# Mutating a helical minibinder against Haemophilus influenzae NlpC

The target is the NlpC/P60 domain of a probable endopeptidase, the NlpC homolog from Haemophilus influenzae. The binding site is made largely of loops, where exposed backbone lies among hydrophobic and charged side chains.

Target sequence: LMGDKALASVYNEWVGTRYRMGGTTKRGIDCSAFMQTTFSEVFGIELPRSTAEQRHLGRKINKSELKKGDLVFFRKNNHVGVYIGNNQFMHASTGQGVTISSLDEKYWARTYTQSRRIM

Starting minibinder, 67 residues: MSRRARRLYRRLYRFLKRMLRKPRSELRRYPESTLRFWVRNFRKRGGDRSPEGRRVLREFEEVIRSL

Predicted starting complex, target first:
Amino acid sequence: LMGDKALASVYNEWVGTRYRMGGTTKRGIDCSAFMQTTFSEVFGIELPRSTAEQRHLGRKINKSELKKGDLVFFRKNNHVGVYIGNNQFMHASTGQGVTISSLDEKYWARTYTQSRRIM
Amino acid sequence: MSRRARRLYRRLYRFLKRMLRKPRSELRRYPESTLRFWVRNFRKRGGDRSPEGRRVLREFEEVIRSL
């Protein structure tokens, strides 16, 4: 299985980076660009730039079957993160920047859309 | 090729080899566009630059066509 260490390394490098729509750098990054960064570092693959494209990759995964590296989508597929185990996901949050959040949190549970396994 | 580039190449090579060993029924659970996405990414990481990589690419393309 790819990458407890690789996912943690990405988080440690990027944690706290501010959210910026259209952003791709440490000066600001959006949710789908952060997935591009993560998948490039962890899997060596280049995801498409937009959440709209990313939501169609892979096969659909039931919430109960999530594994590290699965994409998780929220707000009618308009927000994306990567599952890291223990009901947690890593993402560029609009309010908090790059952070870890829980699928058990009321907001994320309520806005959950789908999950996708690309790798 | 840099050390990082070689590492990323190996990850994708191993991934494609692993997927080739899966039953066709498992591969059918992915959209064809995802299978082709994997092939595209392996090419981007230099998959067509070695005999081993070219063999994996050919085998995977044949699998895609057979699904």
């Amino acid at each position: 299985l790819m990458g407890d260490k690789a996912l943690a390394s990405v988080y440690n490098e990027w944690v706290g980076t501010r959210y910026r729509m259209g952003g791709t750098t440490k000066r600001g990054i959006d949710c789908s660009a952060f997935m591009q960064t993560t998948f490039s570092e962890v899997f060596g693959i280049e995801l498409p730039r937009s959440t709209a494209e990313q939501r169609h990759l892979g096969r659909k995964i039931n919430k109960s079957e999530l594994k590290k590296g699965d994409l998780v989508f929220f707000r009618k597929n308009n927000h994306v993160g990567v599952y890291i185990g223990n009901n947690q996901f890593m993402h560029a949050s609009t309010g908090q920047g790059v952070t870890i959040s829980s699928l058990d949190e009321k907001y994320w549970a309520r806005t959950y859309t789908q999950s996708r396994r690309i790798m | 090729m840099s050390r990082r580039a070689r590492r990323l190449y190996r990850r994708l090579y191993r991934f494609l080899k692993r997927m080739l060993r899966k039953p066709r029924s498992e591969l059918r659970r992915y959209p064809e566009s995802t299978l082709r996405f994997w092939v595209r990414n392996f090419r981007k990481r230099g998959g067509d630059r070695s005999p081993e990589g070219r063999r994996v690419l050919r085998e995977f393309e044949e699998v895609i066509r057979s699904l």

Three stretches of the target form most of the site: Ser40 to Pro48, His56 to Arg59, and Arg117 to Met119. The binder meets them mainly with helix 1, helix 3 and the loop leading into helix 3. Every structure and outcome here reflects what a prediction model makes of the interface, and none is measured. Each candidate is built on and compared with the template, the best design so far.

## L8A + F37L + N41Q

L8A + F37L + N41Q leaves predicted affinity about the same, and the starting design remains the template. In helix 3, Leu37 keeps target Leu57 but loses the phenylalanine's reach to target Ile45, Glu46 and Leu47. Binder Gln41 preserves the hydrogen bond to the target Glu46 backbone and adds packing there, while Ala8 in helix 1 only grazes target Gly44. New contacts, including a salt bridge from binder Arg45 to target Glu46, may offset the lost packing.

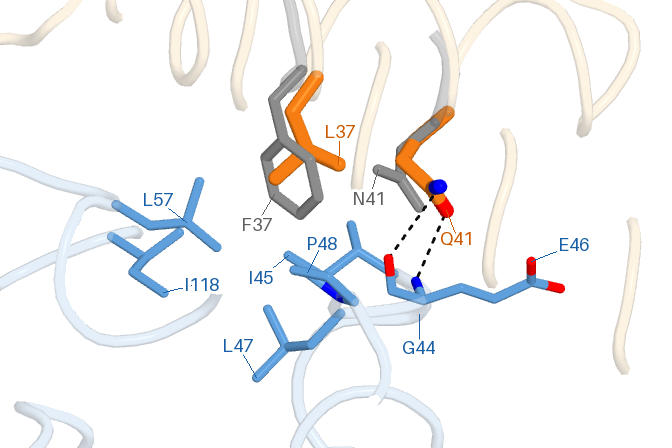
F37L and N41Q near target Ile45, Glu46 and Leu57, with old side chains gray, new ones orange and target residues blue. These views use one predicted model apiece and draw its polar contacts as dashes; the text follows the consensus of the predictions, so the two can differ.

## Y30W + N41S

Y30W + N41S is an equivalent predicted binder and is not kept. In the binder loop, Trp30 trades the tyrosine's hydrogen bond to target Arg59 for packing that extends over target Arg117, Ile118 and Met119. Binder Ser41 still touches target Ile45 but misses the neighboring Glu46 backbone, so gain and loss may cancel.

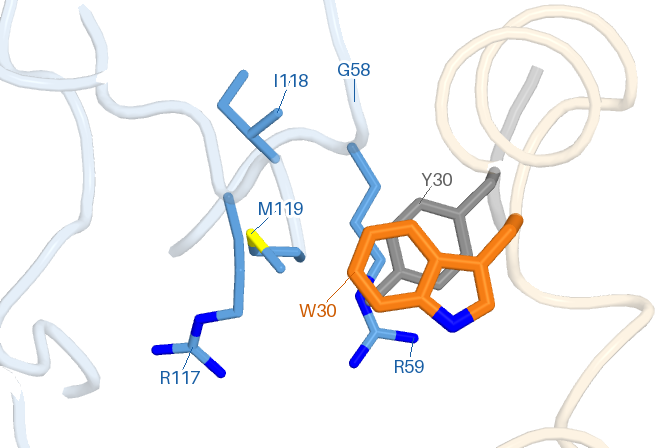
Y30W beside target Gly58, Arg59 and Arg117 to Met119.

## F37W + W38L + N41Q

With F37W + W38L + N41Q, all in helix 3, predicted affinity holds level and the template stays. Leu38 lacks the indole NH that lets tryptophan bond to the target Ile118 backbone. Binder Trp37 now packs against that same isoleucine and binder Gln41 against target Glu46, which may compensate.

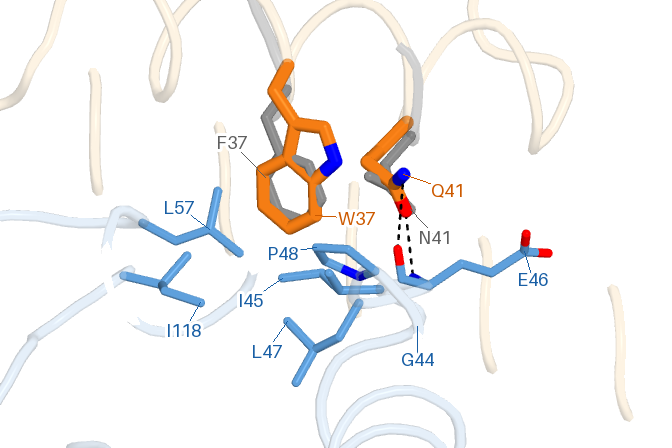
F37W and N41Q with target Ile45, Glu46, Leu57 and Ile118.

## L8S + R29E + P31S + T34F

L8S + R29E + P31S + T34F is a far poorer predicted binder and is dropped. The model cannot place it reliably, so there are no new contacts to read. In the template, Thr34 of helix 3 sits against target Gly58 and bonds to its backbone. A phenyl ring cannot make that bond and may not fit, though the other mutations could share the blame.

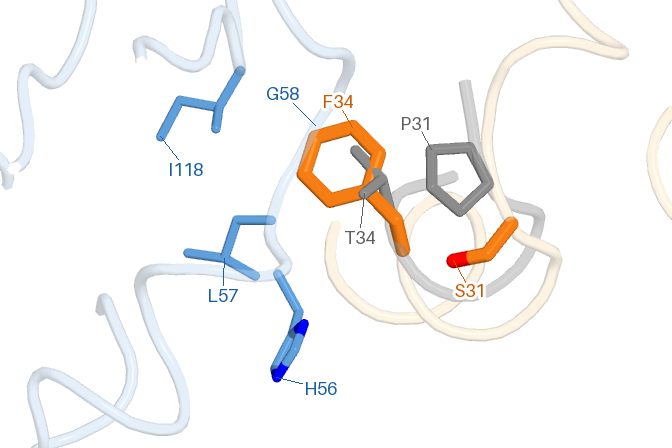
T34F and P31S with target His56, Leu57, Gly58 and Ile118.

## L8H + P31Q

Predicted affinity hardly moves with L8H + P31Q, and neither is retained. His8 in helix 1 adds packing and a backbone hydrogen bond at target Phe43, but binder Leu12 loses target Ile45. In the binder loop, Gln31 is as marginal to the interface as the proline it replaces.

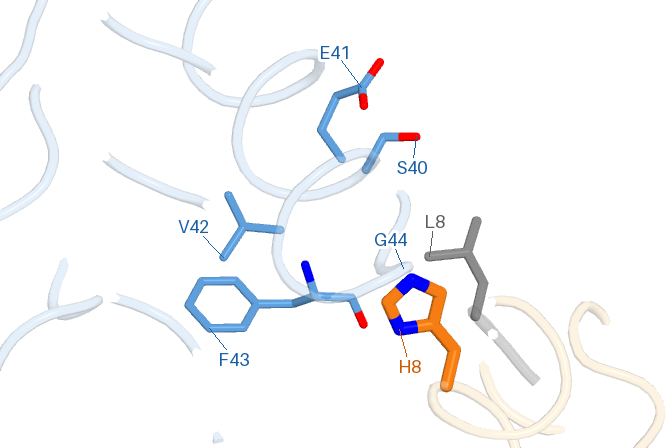
L8H alongside target Ser40 to Gly44.

## S2R + K44R

S2R + K44R is predicted neither to stabilize nor to destabilize the complex, so the template stands. Binder position 2 has no lasting target contact in either form. In helix 3, Arg44 rests against target Glu46 without the lysine's salt bridge, but binder Arg45 picks one up, apparently preserving the charge pairing.

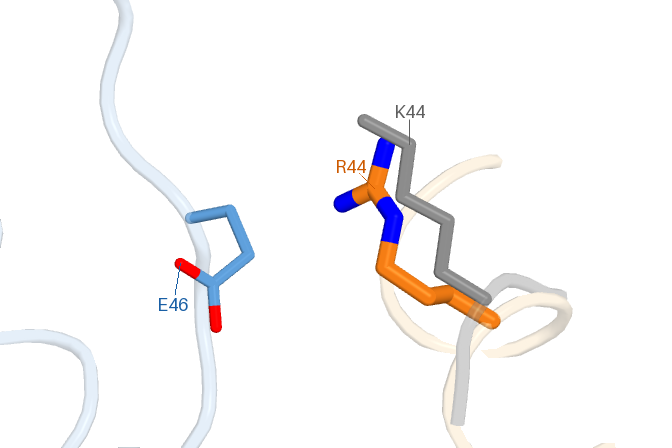
K44R next to target Glu46.

## R11I + Y30W + P31D + F37I

Predicted affinity rises with R11I + Y30W + P31D + F37I, and this candidate becomes the template. Binder Trp30 keeps the tyrosine's packing against target Gly58 and Arg59 while also covering target Arg117 to Met119. The other mutations add little directly: Ile11 gives up a hydrogen bond to the target Val42 backbone, Asp31 only brushes the surface, and Ile37 retains just target Ile45 and Leu57. An indole spanning two target segments is an attractive explanation, but Y30W brings no gain when paired with N41S, so the credit belongs to the combination.

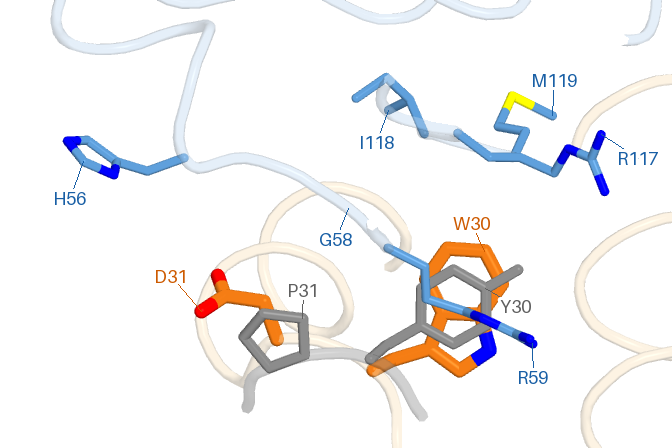
Y30W and P31D with target His56, Gly58, Arg59 and Arg117 to Met119.

## F15L + R29K + S33T

F15L + R29K + S33T is a better predicted binder, and all three mutations carry forward. Thr33 in helix 3, a methyl group larger than serine, finds a new contact with target Leu57. In helix 1, Leu15 still meets target Met119, and nearby binder Arg18 gains a bond to that residue's backbone. Lys29 in helix 2 puts positive charge close to target Arg59, which is unlikely to help. The added packing and hydrogen bonding probably account for the gain, though no mutation is tested alone.

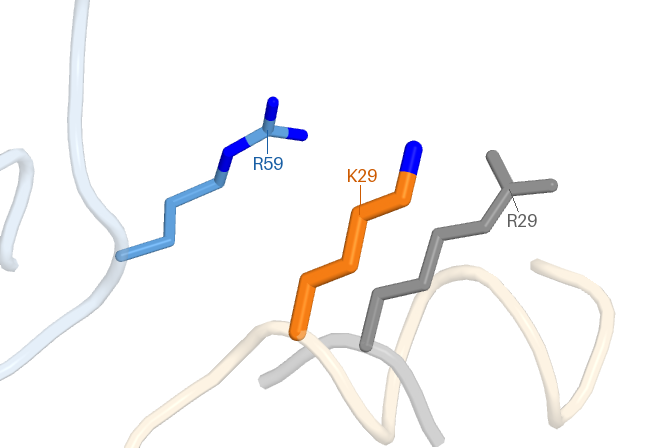
R29K beside target Arg59.

## L12I + R18L + W30T

L12I + R18L + W30T is predicted to destabilize the complex severely and is discarded. No dependable bound structure emerges. Three binder contacts are at stake together: Leu12 against target Ile45, the Arg18 bond to target Met119, and the broad footprint of Trp30. Disturbing both helix 1 and the loop may be more than the interface can absorb.

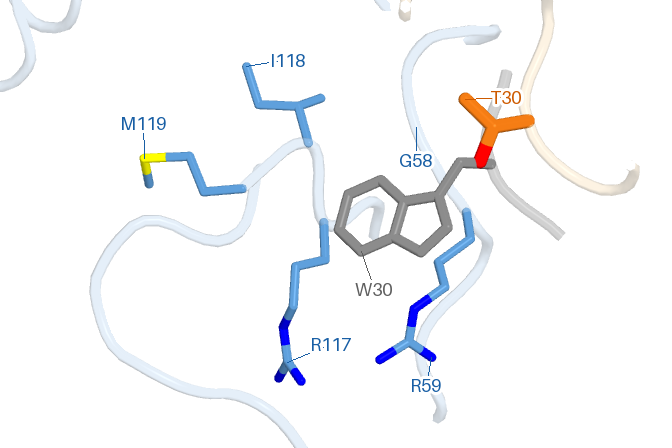
W30T with target Gly58, Arg59 and Arg117 to Met119.

## I11R + K29A + N41S

I11R + K29A + N41S makes no appreciable difference to predicted affinity and is set aside. Binder Arg11 lies against target Phe43, as the isoleucine does, and binder Ser41 keeps the bond to the target Glu46 backbone. Alanine at binder position 29 removes the like charge near target Arg59, so either that repulsion is minor or losses elsewhere mask the relief, such as the salt bridge from binder Arg4 to target Glu41.

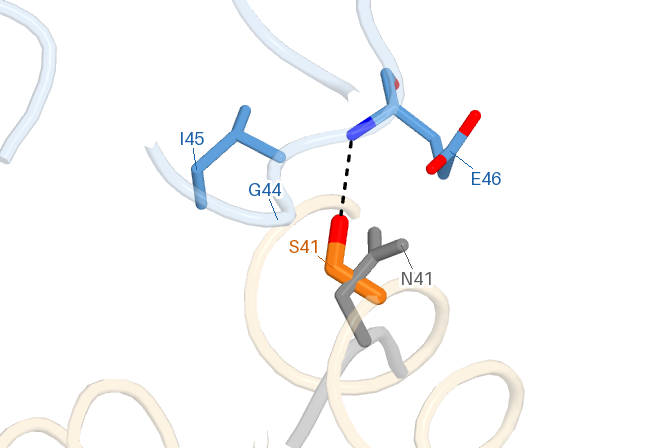
N41S near target Gly44, Ile45 and Glu46.

## N41S + L57I

N41S + L57I is predicted to stabilize the complex slightly and becomes the template. Binder Ser41 packs less than asparagine but holds on to target Ile45 and the target Glu46 backbone, while binder Lys44 gains packing against that glutamate. The binder's own position 57, in helix 4, makes no persistent target contact before or after. Since N41S also appears in two neutral candidates, the contacts do not clearly explain this small gain.

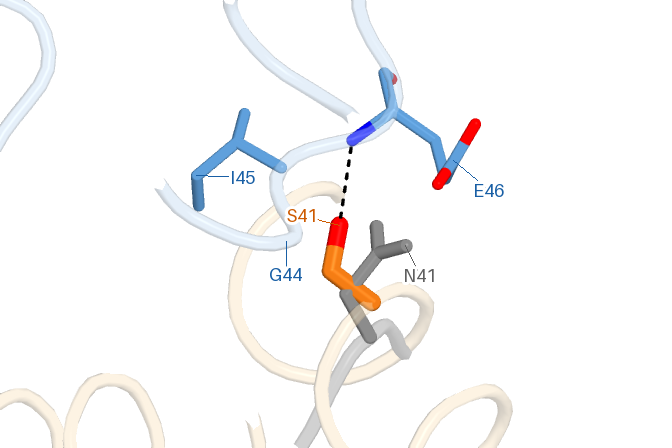
N41S against target Gly44 to Glu46.

## W30E + W38F + K44N

Predicted affinity is about unchanged with W30E + W38F + K44N, and the template stays. Binder Glu30 replaces the wide indole contact with a salt bridge to target Arg59. In helix 3, Phe38 swaps the bond to target Ile118 for packing against target Ile45, and Asn44 loses the salt bridge to target Glu46. The new charge pair may repay these losses, suggesting that the loop has more than one way to engage this patch.

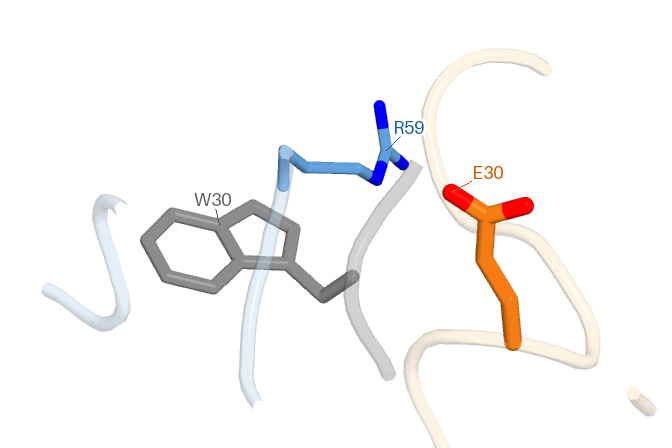
W30E near target Arg59, with the old binder superimposed on the new pose.

## K22Q + W30Y + W38L + S41Q

With K22Q + W30Y + W38L + S41Q, predicted affinity falls steeply, and nothing is kept. Binder Tyr30 does not reach target Arg117 to Met119, and binder Leu38 cannot bond to the target Ile118 backbone. The binder's Gln41 retains its backbone bond, and its Gln22 stays off the interface. Weakening two holds on one target segment is a plausible cause. The previous candidate loses both without penalty, but it has a salt bridge from position 30 and an aromatic ring at 38.

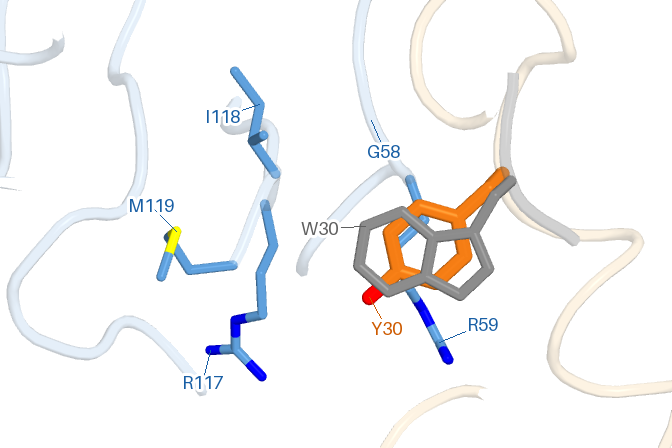
W30Y beside target Gly58, Arg59 and Arg117 to Met119.

## K29E + T33A + R45K + V56A

K29E + T33A + R45K + V56A is a slightly poorer predicted binder and is not adopted. In the template, Arg45 of helix 3 hydrogen-bonds to target Ser40 and Gly44 and pairs with target Glu46, whereas lysine keeps only the packing against that glycine. Binder Ala33 nearly loses target Leu57, and binder Glu29 and Ala56 make no stable contact. The thinner contacts at positions 33 and 45 could each contribute.

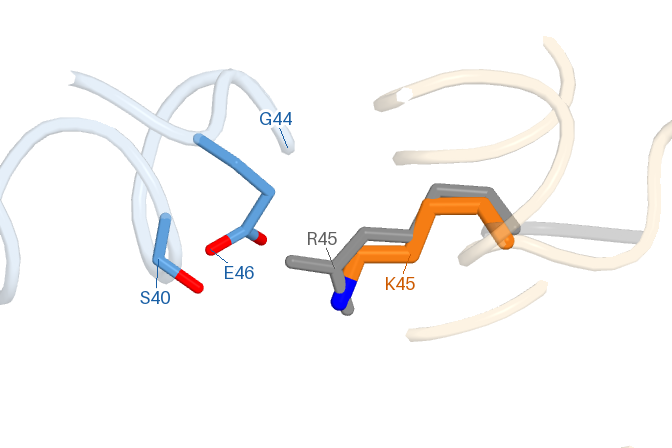
R45K with target Ser40, Gly44 and Glu46.

## L8A + Y13F + D31P + I37F

L8A + Y13F + D31P + I37F is predicted to destabilize the complex greatly, leaving the template in place. By now binder Asp31 lies along target His56 to Gly58 and makes a main-chain hydrogen bond to the glycine, which is lost with proline. Binder Phe37 contacts target Ile45 instead of target Leu57, and binder Thr33 lets go of that leucine too. In helix 1, Ala8 loses target Phe43, while position 13 remains outside the interface. The collective retreat from target Leu57 may be what costs so much.

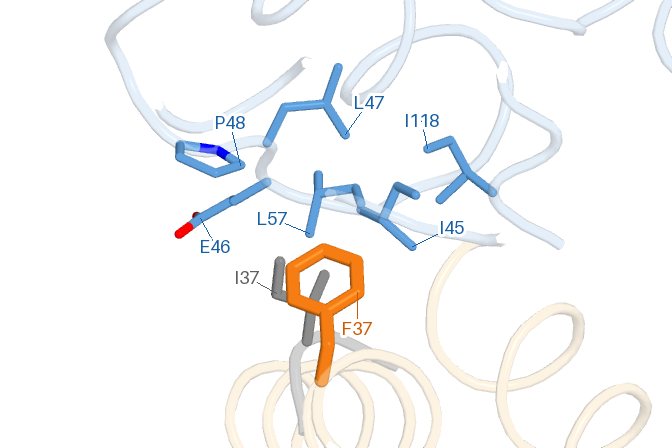
I37F among target Ile45 to Pro48, Leu57 and Ile118.

## R7H + T34L + W38M + R45K

R7H + T34L + W38M + R45K is a much poorer predicted binder and is dropped. Each mutation removes hydrogen bonding to target backbone: R7H at Glu41 and Val42, T34L at Gly58, W38M at Ile118, and R45K at Ser40 and Gly44. Binder Leu34 adds packing against target Leu57 and Ile118, but that seems a poor substitute for polar groups matched to exposed main chain.

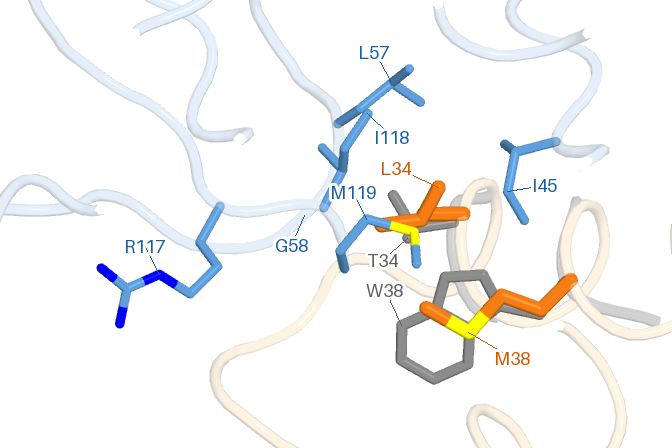
T34L and W38M with target Ile45, Leu57, Gly58 and Ile118.

## L8A + L15F + W30Y + D31P

L8A + L15F + W30Y + D31P leaves predicted affinity roughly level, and the template is unchanged. Binder Ala8 and Pro31 shed contacts, and binder Phe15 keeps target Met119. Binder Tyr30 covers less surface than tryptophan but hydrogen-bonds to target Arg59. Because L8A and D31P are tolerated here, the large fall when they accompany Y13F and I37F probably depends on those partners, with position 37 the likelier since it touches the target.

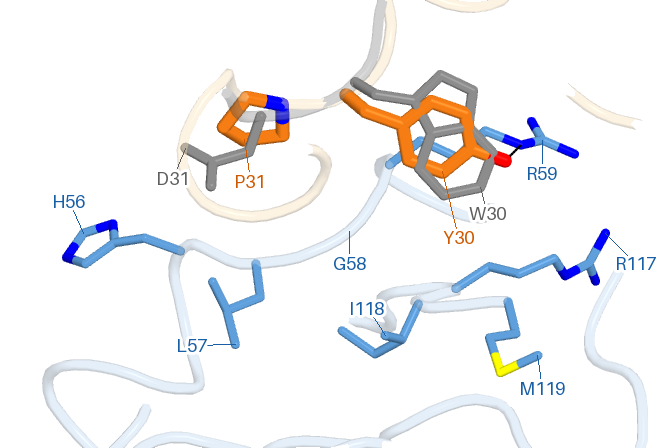
W30Y and D31P with target His56 to Arg59 and Arg117 to Met119.

## L12N + R18Y + R45K

Predicted affinity falls with L12N + R18Y + R45K, so the template stays. In helix 1, Asn12 bonds to the backbone of target Phe43 and Gly44 but gives up the leucine's packing against target Gly44 and Ile45, and Tyr18 loses the bond to target Met119. Binder Lys45 keeps the salt bridge to target Glu46 without the arginine's hydrogen bonds. The new backbone bonds apparently cannot cover these combined losses.

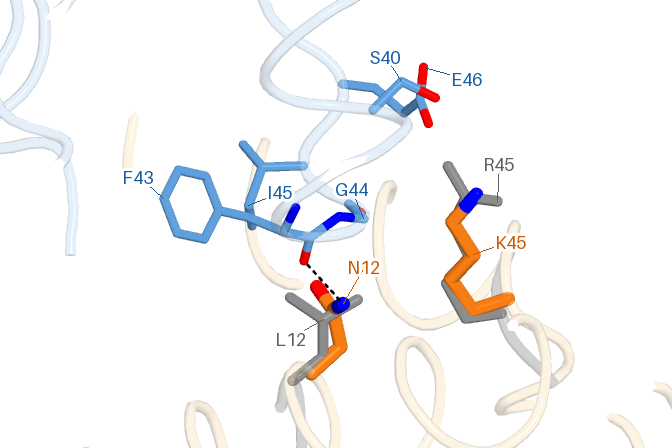
R45K and L12N near target Ser40 and Phe43 to Glu46.

## K29E + W30Y + R45K

K29E + W30Y + R45K is a comparable predicted binder and does not replace the template. Binder Lys45 almost leaves the target, and binder Tyr30 gives up target Arg117 to Met119. However, target Arg59 now receives both a salt bridge from binder Glu29 and a hydrogen bond from the tyrosine. That pairing may explain why R45K carries no net cost here.

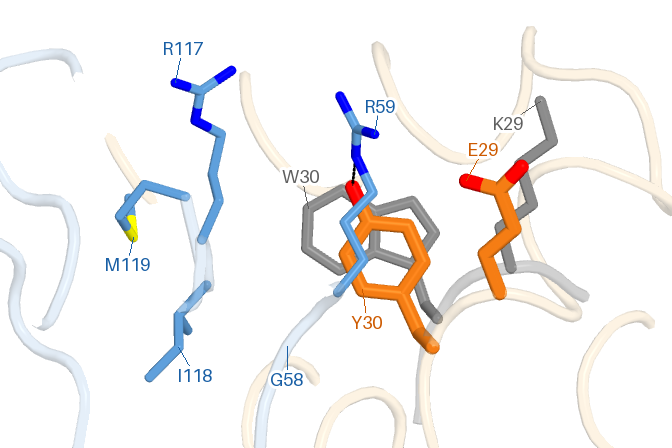
W30Y and K29E with target Gly58, Arg59 and Arg117 to Met119.

## The final design

The best design is the N41S + L57I candidate, a far better predicted binder than the start, with a confidently modelled interface. Altogether it carries R11I + F15L + R29K + Y30W + P31D + S33T + F37I + N41S + L57I.

Final sequence: MSRRARRLYRILYRLLKRMLRKPRSELRKWDETTLRIWVRSFRKRGGDRSPEGRRVIREFEEVIRSL

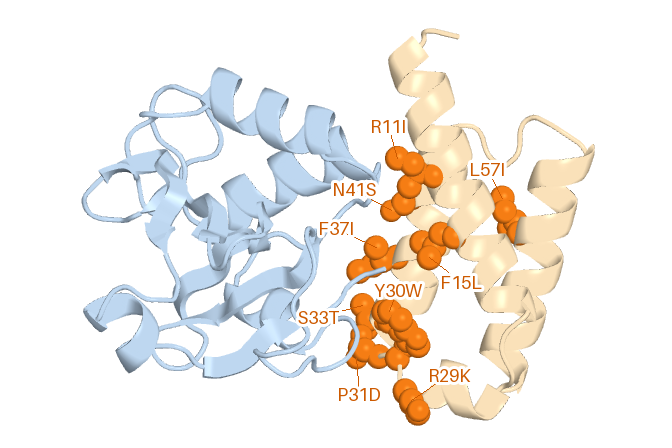
The final complex, with the target pale blue, the binder pale orange and side chains that differ from the start as orange spheres.

## What this target wants from a binder

The predictions favor hydrogen-bonding side chains spread along the target's exposed backbone. From helix 1, Arg7 reaches target Glu41 and Val42, and Arg18 reaches target Met119. From helix 3, Thr34 bonds to target Gly58, Trp38 to target Ile118, Ser41 to target Glu46, and Arg45 to target Ser40 and Gly44. Positive side chains at binder positions 44 and 45 also complement target Glu46.

Between these bonds, the favored packing is mostly aliphatic: binder leucines 8 and 12 over target Phe43 to Ile45, binder Leu15 against target Met119, and binder Thr33 and Ile37 on target Leu57. At binder position 30, tryptophan gives the widest coverage, while tyrosine or glutamate can match it in candidates where they make a polar contact with target Arg59.

The predictions argue against a bulky hydrophobic residue at binder position 34, a return to phenylalanine at 37 in the final setting, replacing Leu12 and Arg18 together, and stripping several backbone bonds at once. Every candidate carries more than one mutation, so these preferences are inferred from combinations and may shift with the surrounding residues.